Student: The target is the DNA-packaging protein from Sporolactobacillus: MSEPNELMTLDELKTRLGITDDSQNDKLQIDLDDAVAEACDWCHRDFYDSDGNPAMPEPIKKGITLLIKIDQSADPADAAVISESIGGMSQTFSADPTARYGRVHALWKPYRKVRFV

The starting minibinder is: QSFSLSNISPSNYTQYFQIVDRYFSQAPDDADVVIPIDDFASQFGGSSPENEEKVKEVLNEYKELNEKDEDEHESDEQRVYLVVMKAIEIILQ

Structure prediction before any mutation:
């Protein structure tokens, strides 16, 4: 998926994340485009209406925002915080990554394709 | 509480939605939900071949409309519940 993302704007993402500065716009745009592509691939849908206009539903956008929040907590800075929070001598195996995205997928599930055969 | 496919009555509307819920839950999280029309209609119609055929007609009509519909922003699961409500109404007439 290399098409430009018309479904969710960077300003929209920044508003939902509470980000007011422009210092990370290039990274956030890449993360947004990747997350939008992931949501479309997961649902097997492009989220355009029948007139060809982008019409991404709010629950999909909410899941995209949550996905990015989860991945930010795994960024190097957030990974350092996670390592400090487990400062007890626990095993280094992290929690199952697919379990960490459960709420994201719960938001996306109603938008999966349903096929009558 | 037990449910019987041969015992369809107005007081058992919940079991129709449970049939739909099973298809939704059985699909892997990242896969299309596949609903076989004949299987679905058989469960809805119970022991009534007339009701089974009525449900098949509703589902096939929806399938044809949905295949021509290029709208990809609405919730398919919500649409299926609406189609199921229509099928229940037809059975009760």
């Amino acid at each position: 998926m290399s098409e430009p993302n018309e479904l969710m704007t960077l300003d929209e993402l920044k508003t939902r994340l509470g980000i007011t500065d422009d210092s990370q716009n290039d990274k956030l745009q890449i993360d947004l485009d990747d997350a939008v592509a992931e949501a479309c691939d997961w649902c097997h849908r492009d989220f355009y209406d029948s007139d060809g206009n982008p019409a991404m539903p709010e629950p999909i956008k909410k899941g995209i925002t949550l996905l990015i929040k989860i991945d930010q907590s795994a960024d190097p800075a957030d990974a350092a915080v996670i390592s400090e929070s487990i400062g007890g001598m626990s095993q280094t195996f992290s929690a199952d990554p697919t379990a960490r995205y459960g709420r994201v997928h719960a938001l996306w599930k109603p938008y999966r394709k349903v096929r009558f055969v | 509480q037990s449910f019987s496919l041969s015992n369809i009555s107005p007081s058992n509307y919940t079991q129709y939605f449970q049939i739909v819920d099973r298809y939704f839950s059985q699909a892997p999280d990242d896969a299309d939900v596949v609903i076989p029309i004949d299987d679905f209609a058989s469960q809805f119609g119970g022991s009534s071949p007339e009701n089974e055929e009525k449900v098949k007609e509703v589902l096939n009509e929806y399938k044809e409309l949905n295949e021509k519909d290029e709208d990809e922003h609405e919730s398919d699961e919500q649409r299926v519940y609406l189609v199921v409500m229509k099928a229940i109404e037809i059975i009760l007439q």

All structures and binding outcomes here are computed predictions, not laboratory measurements.

What do I37L and E72I do to the binder?

Tutor: Together they are predicted to be strongly deleterious. I37, in helix 2, lies against target F116 and V117, while loop residue E72 forms a salt bridge with target K113 and hydrogen bonds around R45. The design has no reliable pose, so neither change can be singled out.

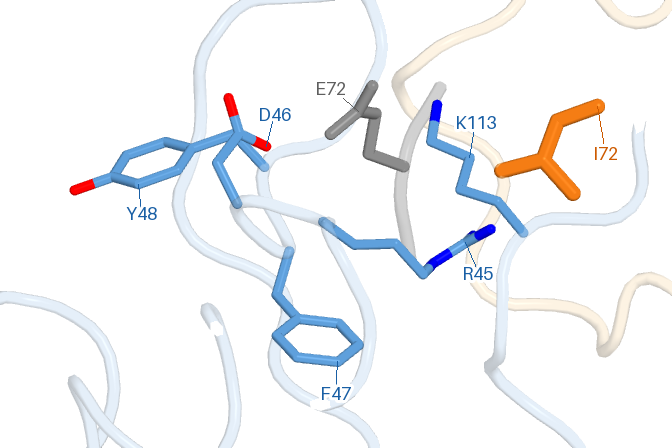
E72I overlaid on the earlier pose near target R45, D46 and K113, with the old side chain gray, the new orange and target residues blue. The close-ups each come from a single predicted structure, whose polar contacts are dashed; a bond that most other predictions lack is treated as absent in the text.

Student: What about A31E with S75A?

Tutor: This pair is predicted to be deleterious. Both are loop positions, and 31 hardly reaches the target either way. A75 still touches target Y111 but lacks serine's hydroxyl, losing a hydrogen bond to the target's P110 backbone, which may contribute.

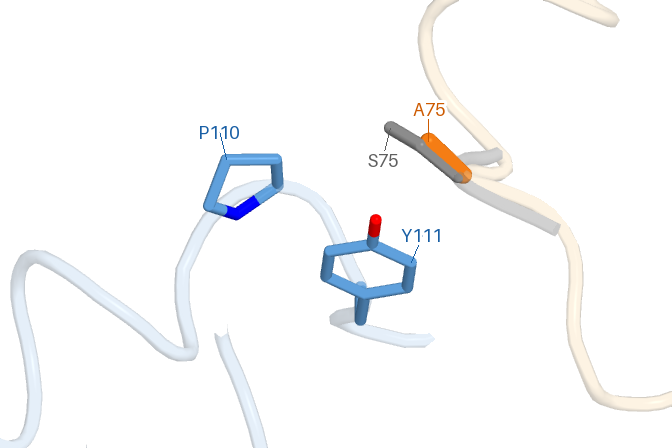
S75A beside target P110 and Y111.

Student: And E72F with S75F?

Tutor: The prediction is strongly deleterious, with no dependable pose. Phenylalanine cannot reproduce the side-chain bonds to target K113 and P110, and two rings may crowd this loop.

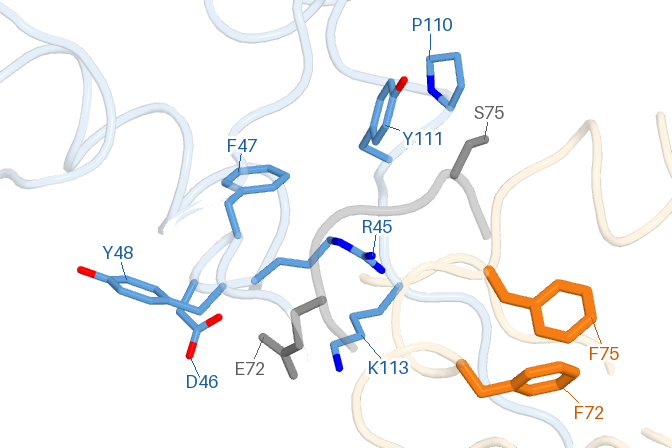
E72F and S75F overlaid on the earlier pose near target R45, P110, Y111 and K113.

Student: How do E72Y and E74D fare?

Tutor: They are predicted to be strongly deleterious. Y72 only grazes target R45, and D74 loses its backbone hydrogen bond to that arginine. Binder S75 and E77 also lose their bonds to target P110, suggesting the whole loop is displaced.

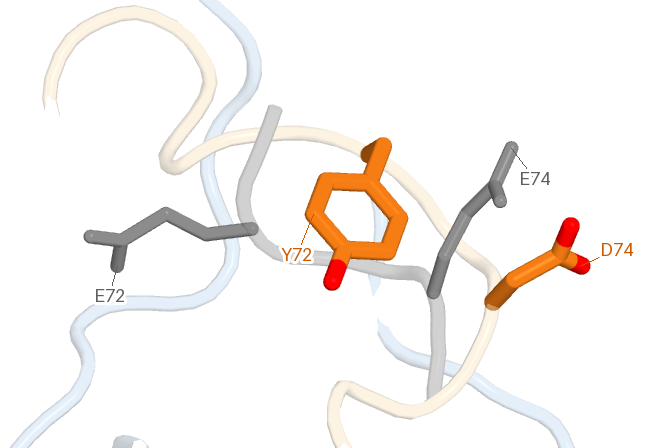
E72Y and E74D, with the old binder overlaid on the new pose and no target residue near enough to draw.

Student: What happens with I37W and K63Q?

Tutor: They are predicted to be highly deleterious, leaving no credible pose. In the parent sequence, I37 and helix 3's K63 both flank target F116. Tryptophan may be too large there, though glutamine could share the blame.

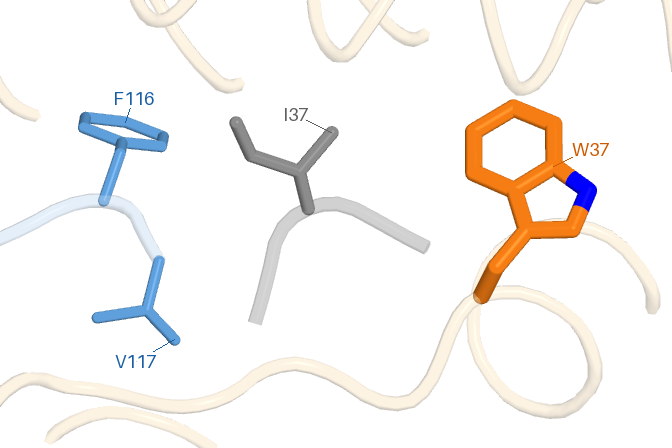
I37W overlaid on the earlier pose beside target F116 and V117.

Student: And D30N with D69N?

Tutor: These loop changes are predicted to be beneficial and enter the parent sequence. N30 stays against target W42 and adds a backbone hydrogen bond to target H44, while position 69 makes no lasting contact before or after. Shedding negative charge may help near the target's acidic residues, but the credit cannot be divided.

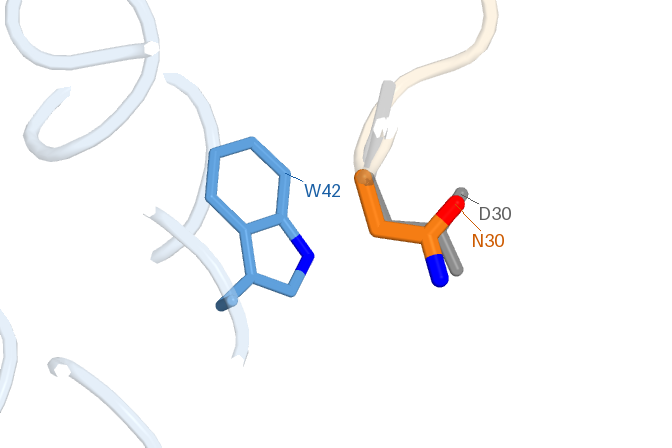
D30N beside target W42.

Student: What does H73L do?

Tutor: On its own it is predicted to be strongly deleterious. This loop histidine rests against target D49 and A55, and with leucine no trustworthy pose emerges. A flat, polar ring may suit that partly charged surface better.

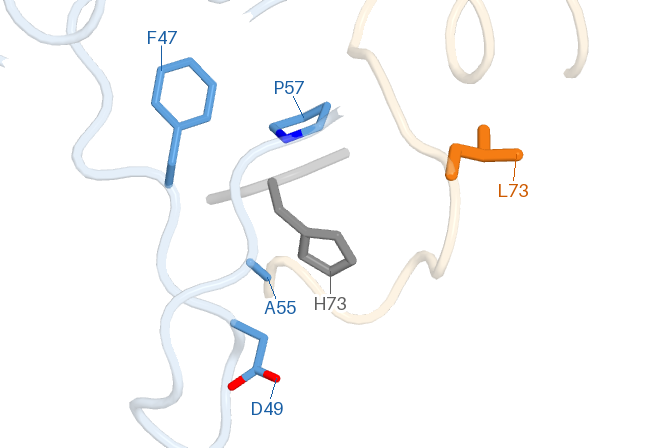
H73L overlaid on the earlier pose near target D49, A55 and P57.

Student: And H73L together with K63R?

Tutor: That is predicted to be deleterious, though less so than H73L alone. L73 touches target A55 but not D49, and binder E72 loses contacts with target R45 and D46. R63 meets target F116 just as lysine does, so the contacts leave the milder outcome unexplained.

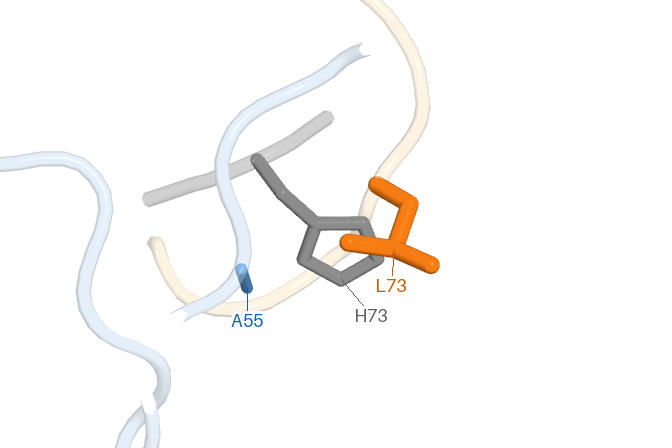
H73L beside target A55, with the old binder overlaid on the new pose.

Student: What about D29P and E70I?

Tutor: The predicted effect is deleterious. In the loops, P29 still touches target W42 but cannot keep the salt bridge to target K109, and I70 leaves target S50. Binder N30 also loses target W42 and H44, perhaps because proline reshapes its loop.

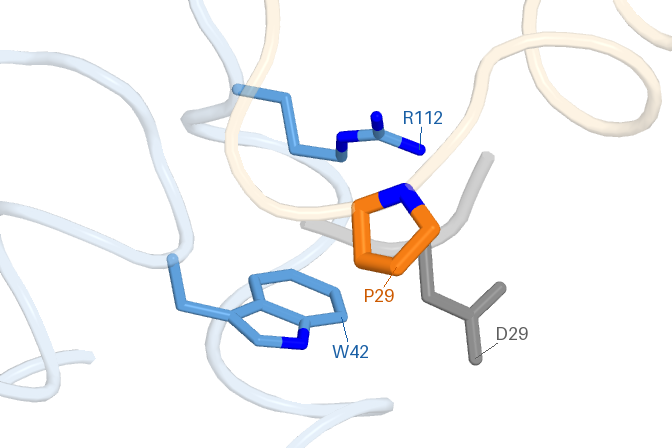
D29P near target W42 and R112, with the old binder overlaid on the new pose.

Student: How do S25D and N66L fare?

Tutor: They are predicted to be beneficial, and both join the parent sequence. In helix 1, position 25 goes from no stable contact to a salt bridge with target K109, replacing binder D29's. In helix 3, N66 only brushes target V114, whereas leucine brings a hydrophobic surface to F116. Binder F24 also gains target K109, R112 and V114, although N30 loses W42 and H44. Either change could drive the gain.

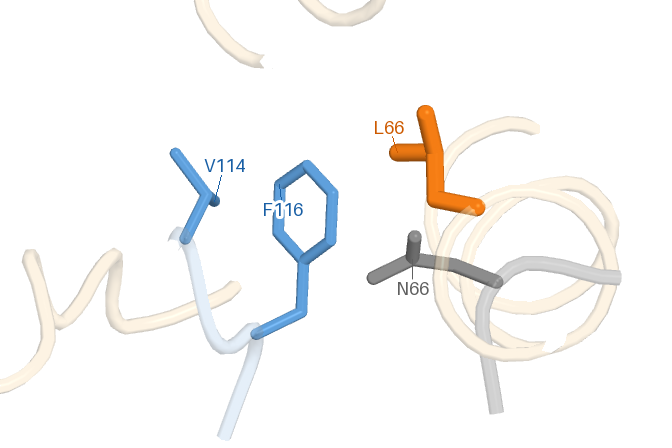
N66L beside target V114 and F116.

Student: And D29S with P36K?

Tutor: They are predicted to be severely deleterious, with no reliable pose. D29 hydrogen-bonds to target W42, which the shorter serine may not reach. P36 hardly meets target V117, but it may shape the binder strand that pairs with the target.

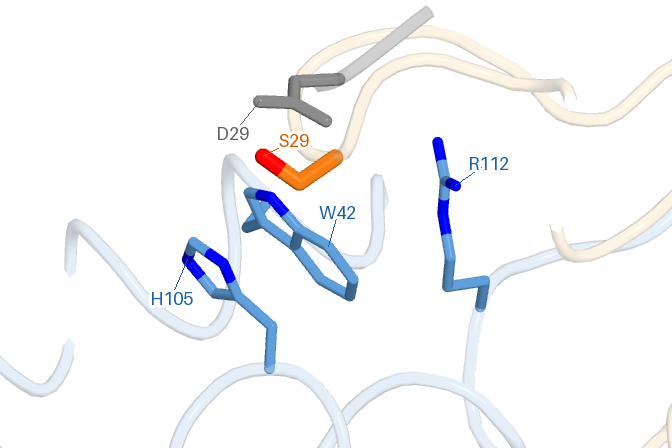
D29S overlaid on the earlier pose near target W42, H105 and R112.

Student: What does E72P do?

Tutor: It is predicted to be beneficial and becomes part of the parent sequence. Glutamate's salt bridge, by now with target R45, disappears, but proline keeps target F47 and adds D49 and A55. Binder E67 also gains a hydrogen bond to the target's F116 backbone. So charge is dispensable at 72, and a compact ring probably seats and stiffens the loop.

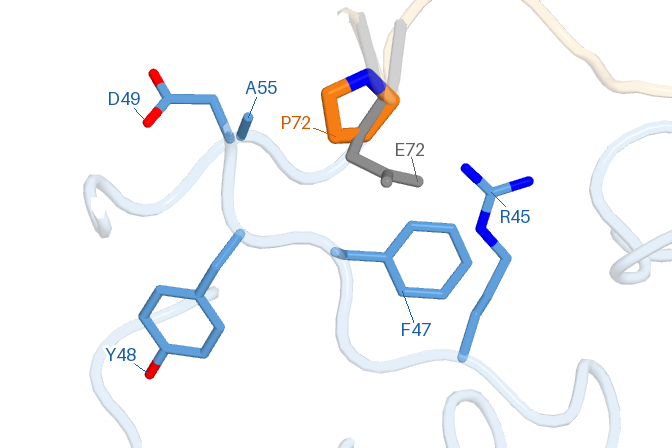
E72P among target R45, F47, D49 and A55.

Student: What about N30G and H73K?

Tutor: This design is predicted to be strongly deleterious. In the current parent sequence, N30 touches target D41 and hydrogen-bonds to the W42 backbone, whereas glycine offers only a backbone bond to H44. K73 keeps target A55 but loses P57. Both loops may be loosened.

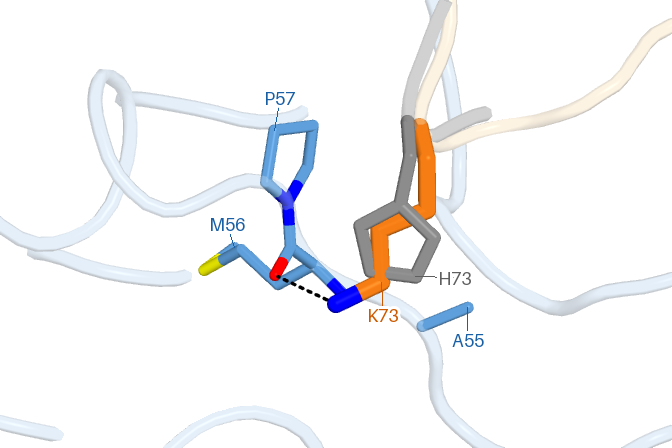
H73K beside target A55, M56 and P57.

Student: And A31G?

Tutor: Strongly deleterious is the prediction. Neither residue does more than skim the target, yet binder N30 loses its bonds to target W42, and F24 its bond to target R112. Glycine's flexibility probably unsettles the loop that positions them.

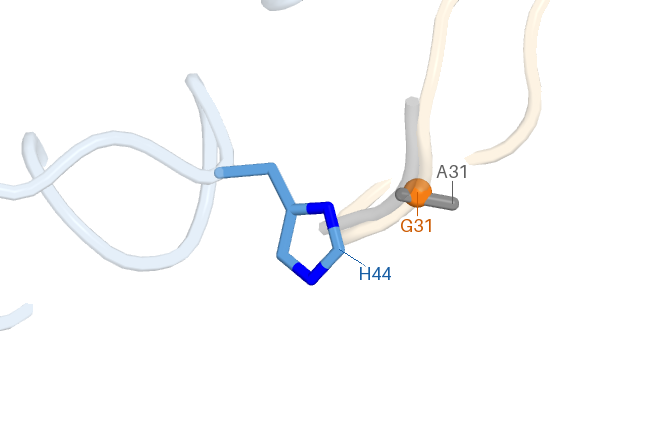
A31G near target H44.

Student: How does F24Q fare?

Tutor: It is predicted to be highly deleterious. The helix 1 phenylalanine nestles among target K109, P110, R112 and V114. Glutamine keeps K109 and the backbone bond to R112, and adds a hydrogen bond to the K109 backbone, but loses the other packing. A broad hydrophobic face apparently matters more than that extra bond.

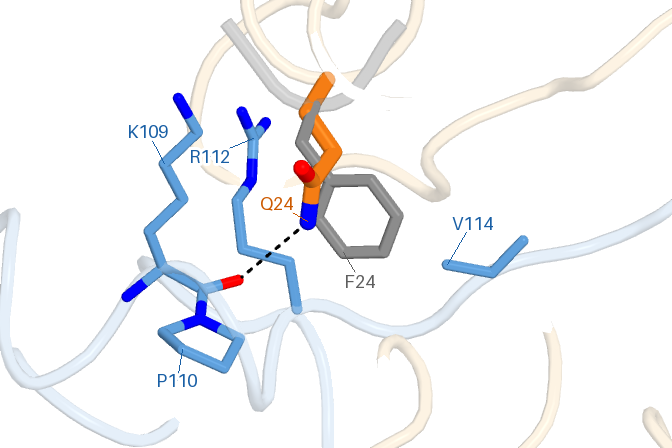
F24Q among target K109, P110, R112 and V114.

Student: What about D32N with P72K?

Tutor: They are predicted to be strongly deleterious, and no convincing pose remains. Loop residue D32 bonds to target H44 and forms a salt bridge with R115, which asparagine cannot retain. Lysine removes proline's rigidity and brings positive charge near target R45. Either could be responsible.

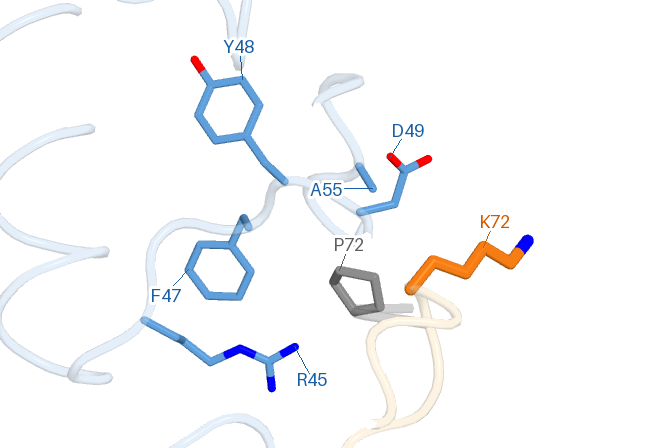
P72K near target R45, F47, D49 and A55.

Student: And E67F?

Tutor: It is predicted to be neutral, so the parent sequence keeps E67. This helix 3 position trades a hydrogen bond to the target's F116 backbone for packing against V114 and F116, while binder L66 loses F116. The gains and losses seem to cancel.

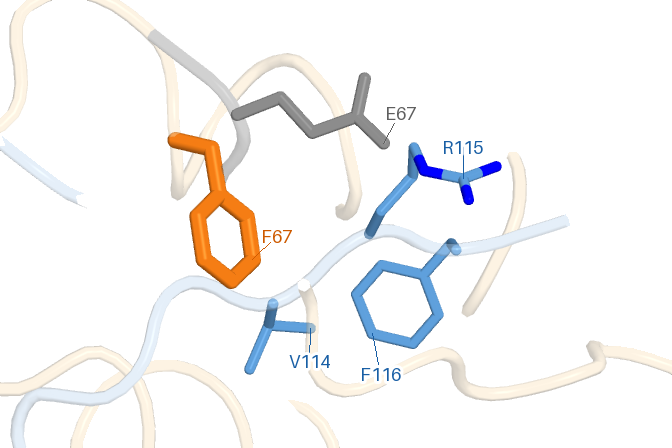
E67F beside target V114, R115 and F116.

Student: What does S75V do?

Tutor: The change is predicted to be deleterious. Serine sits against target P110 and Y111, whereas valine meets V114 instead, and binder P72 loses target F47 and D49. The branched side chain probably shifts the loop.

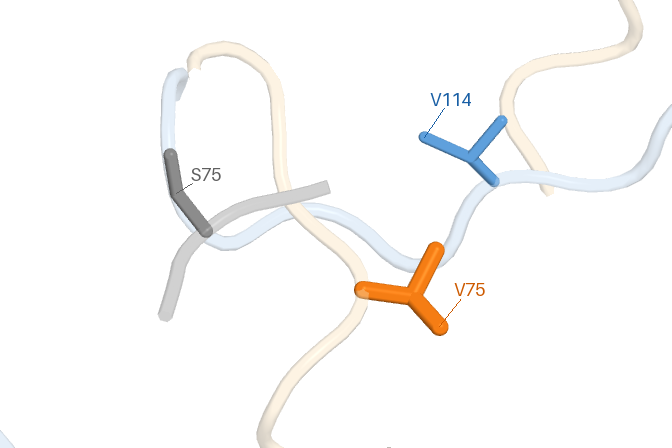
S75V beside target V114, with the old binder overlaid on the new pose.

Student: And D32L with D76E?

Tutor: Together they are predicted to be strongly deleterious. L32 touches target H44 and K113 but forfeits the H44 hydrogen bond and R115 salt bridge. In helix 4, the longer E76 keeps the salt bridge to target R45 but loses the hydrogen bond to the V114 backbone. Either loss may matter.

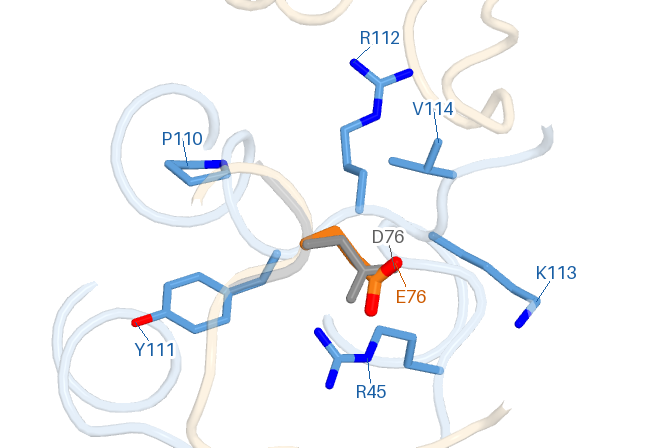
D76E near target R45, P110, R112 and V114.

Student: Which design is best overall?

Tutor: The one carrying S25D, D30N, N66L, D69N and E72P, which ranks far above the start and has a confidently predicted interface: QSFSLSNISPSNYTQYFQIVDRYFDQAPDNADVVIPIDDFASQFGGSSPENEEKVKEVLNEYKELLEKNEDPHESDEQRVYLVVMKAIEIILQ

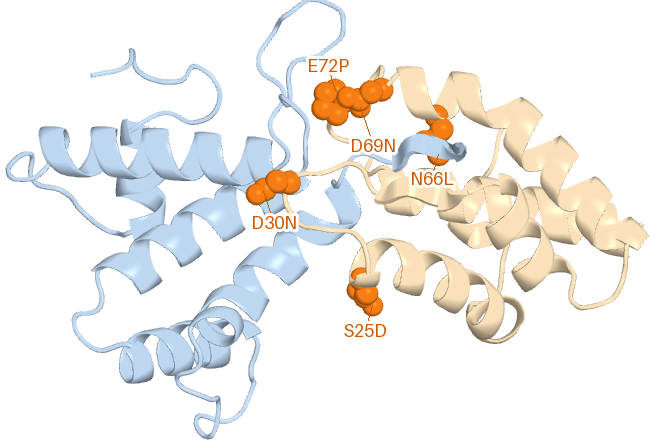
The final complex, with the target pale blue, the binder pale orange and changed side chains as orange spheres.

Student: What does this target want from a binder?

Tutor: The predictions favor a binder whose residues 33 to 37 pair backbone to backbone with the target's K113 to V117 stretch. Binder I35, I37, L59, L66 and V80 give target F116 hydrophobic surroundings, and an aromatic F24 covers target P110 and V114.

Around that core, they favor short acidic side chains: binder D25 for target K109, D32 for R115 and D76 for R45, with D29 and N30 bonding to target W42. Those preferences rest on paired changes, so they are less certain. The binder's loops do best with alanine at 31, proline at 72, histidine at 73 and serine at 75, while 67 accepts glutamate or phenylalanine.

The predictions argue against glycine at 31, glutamine at 24, leucine at 73 and valine at 75, and more tentatively against bulky aromatics at 37 or 72 and removing the charge at 32.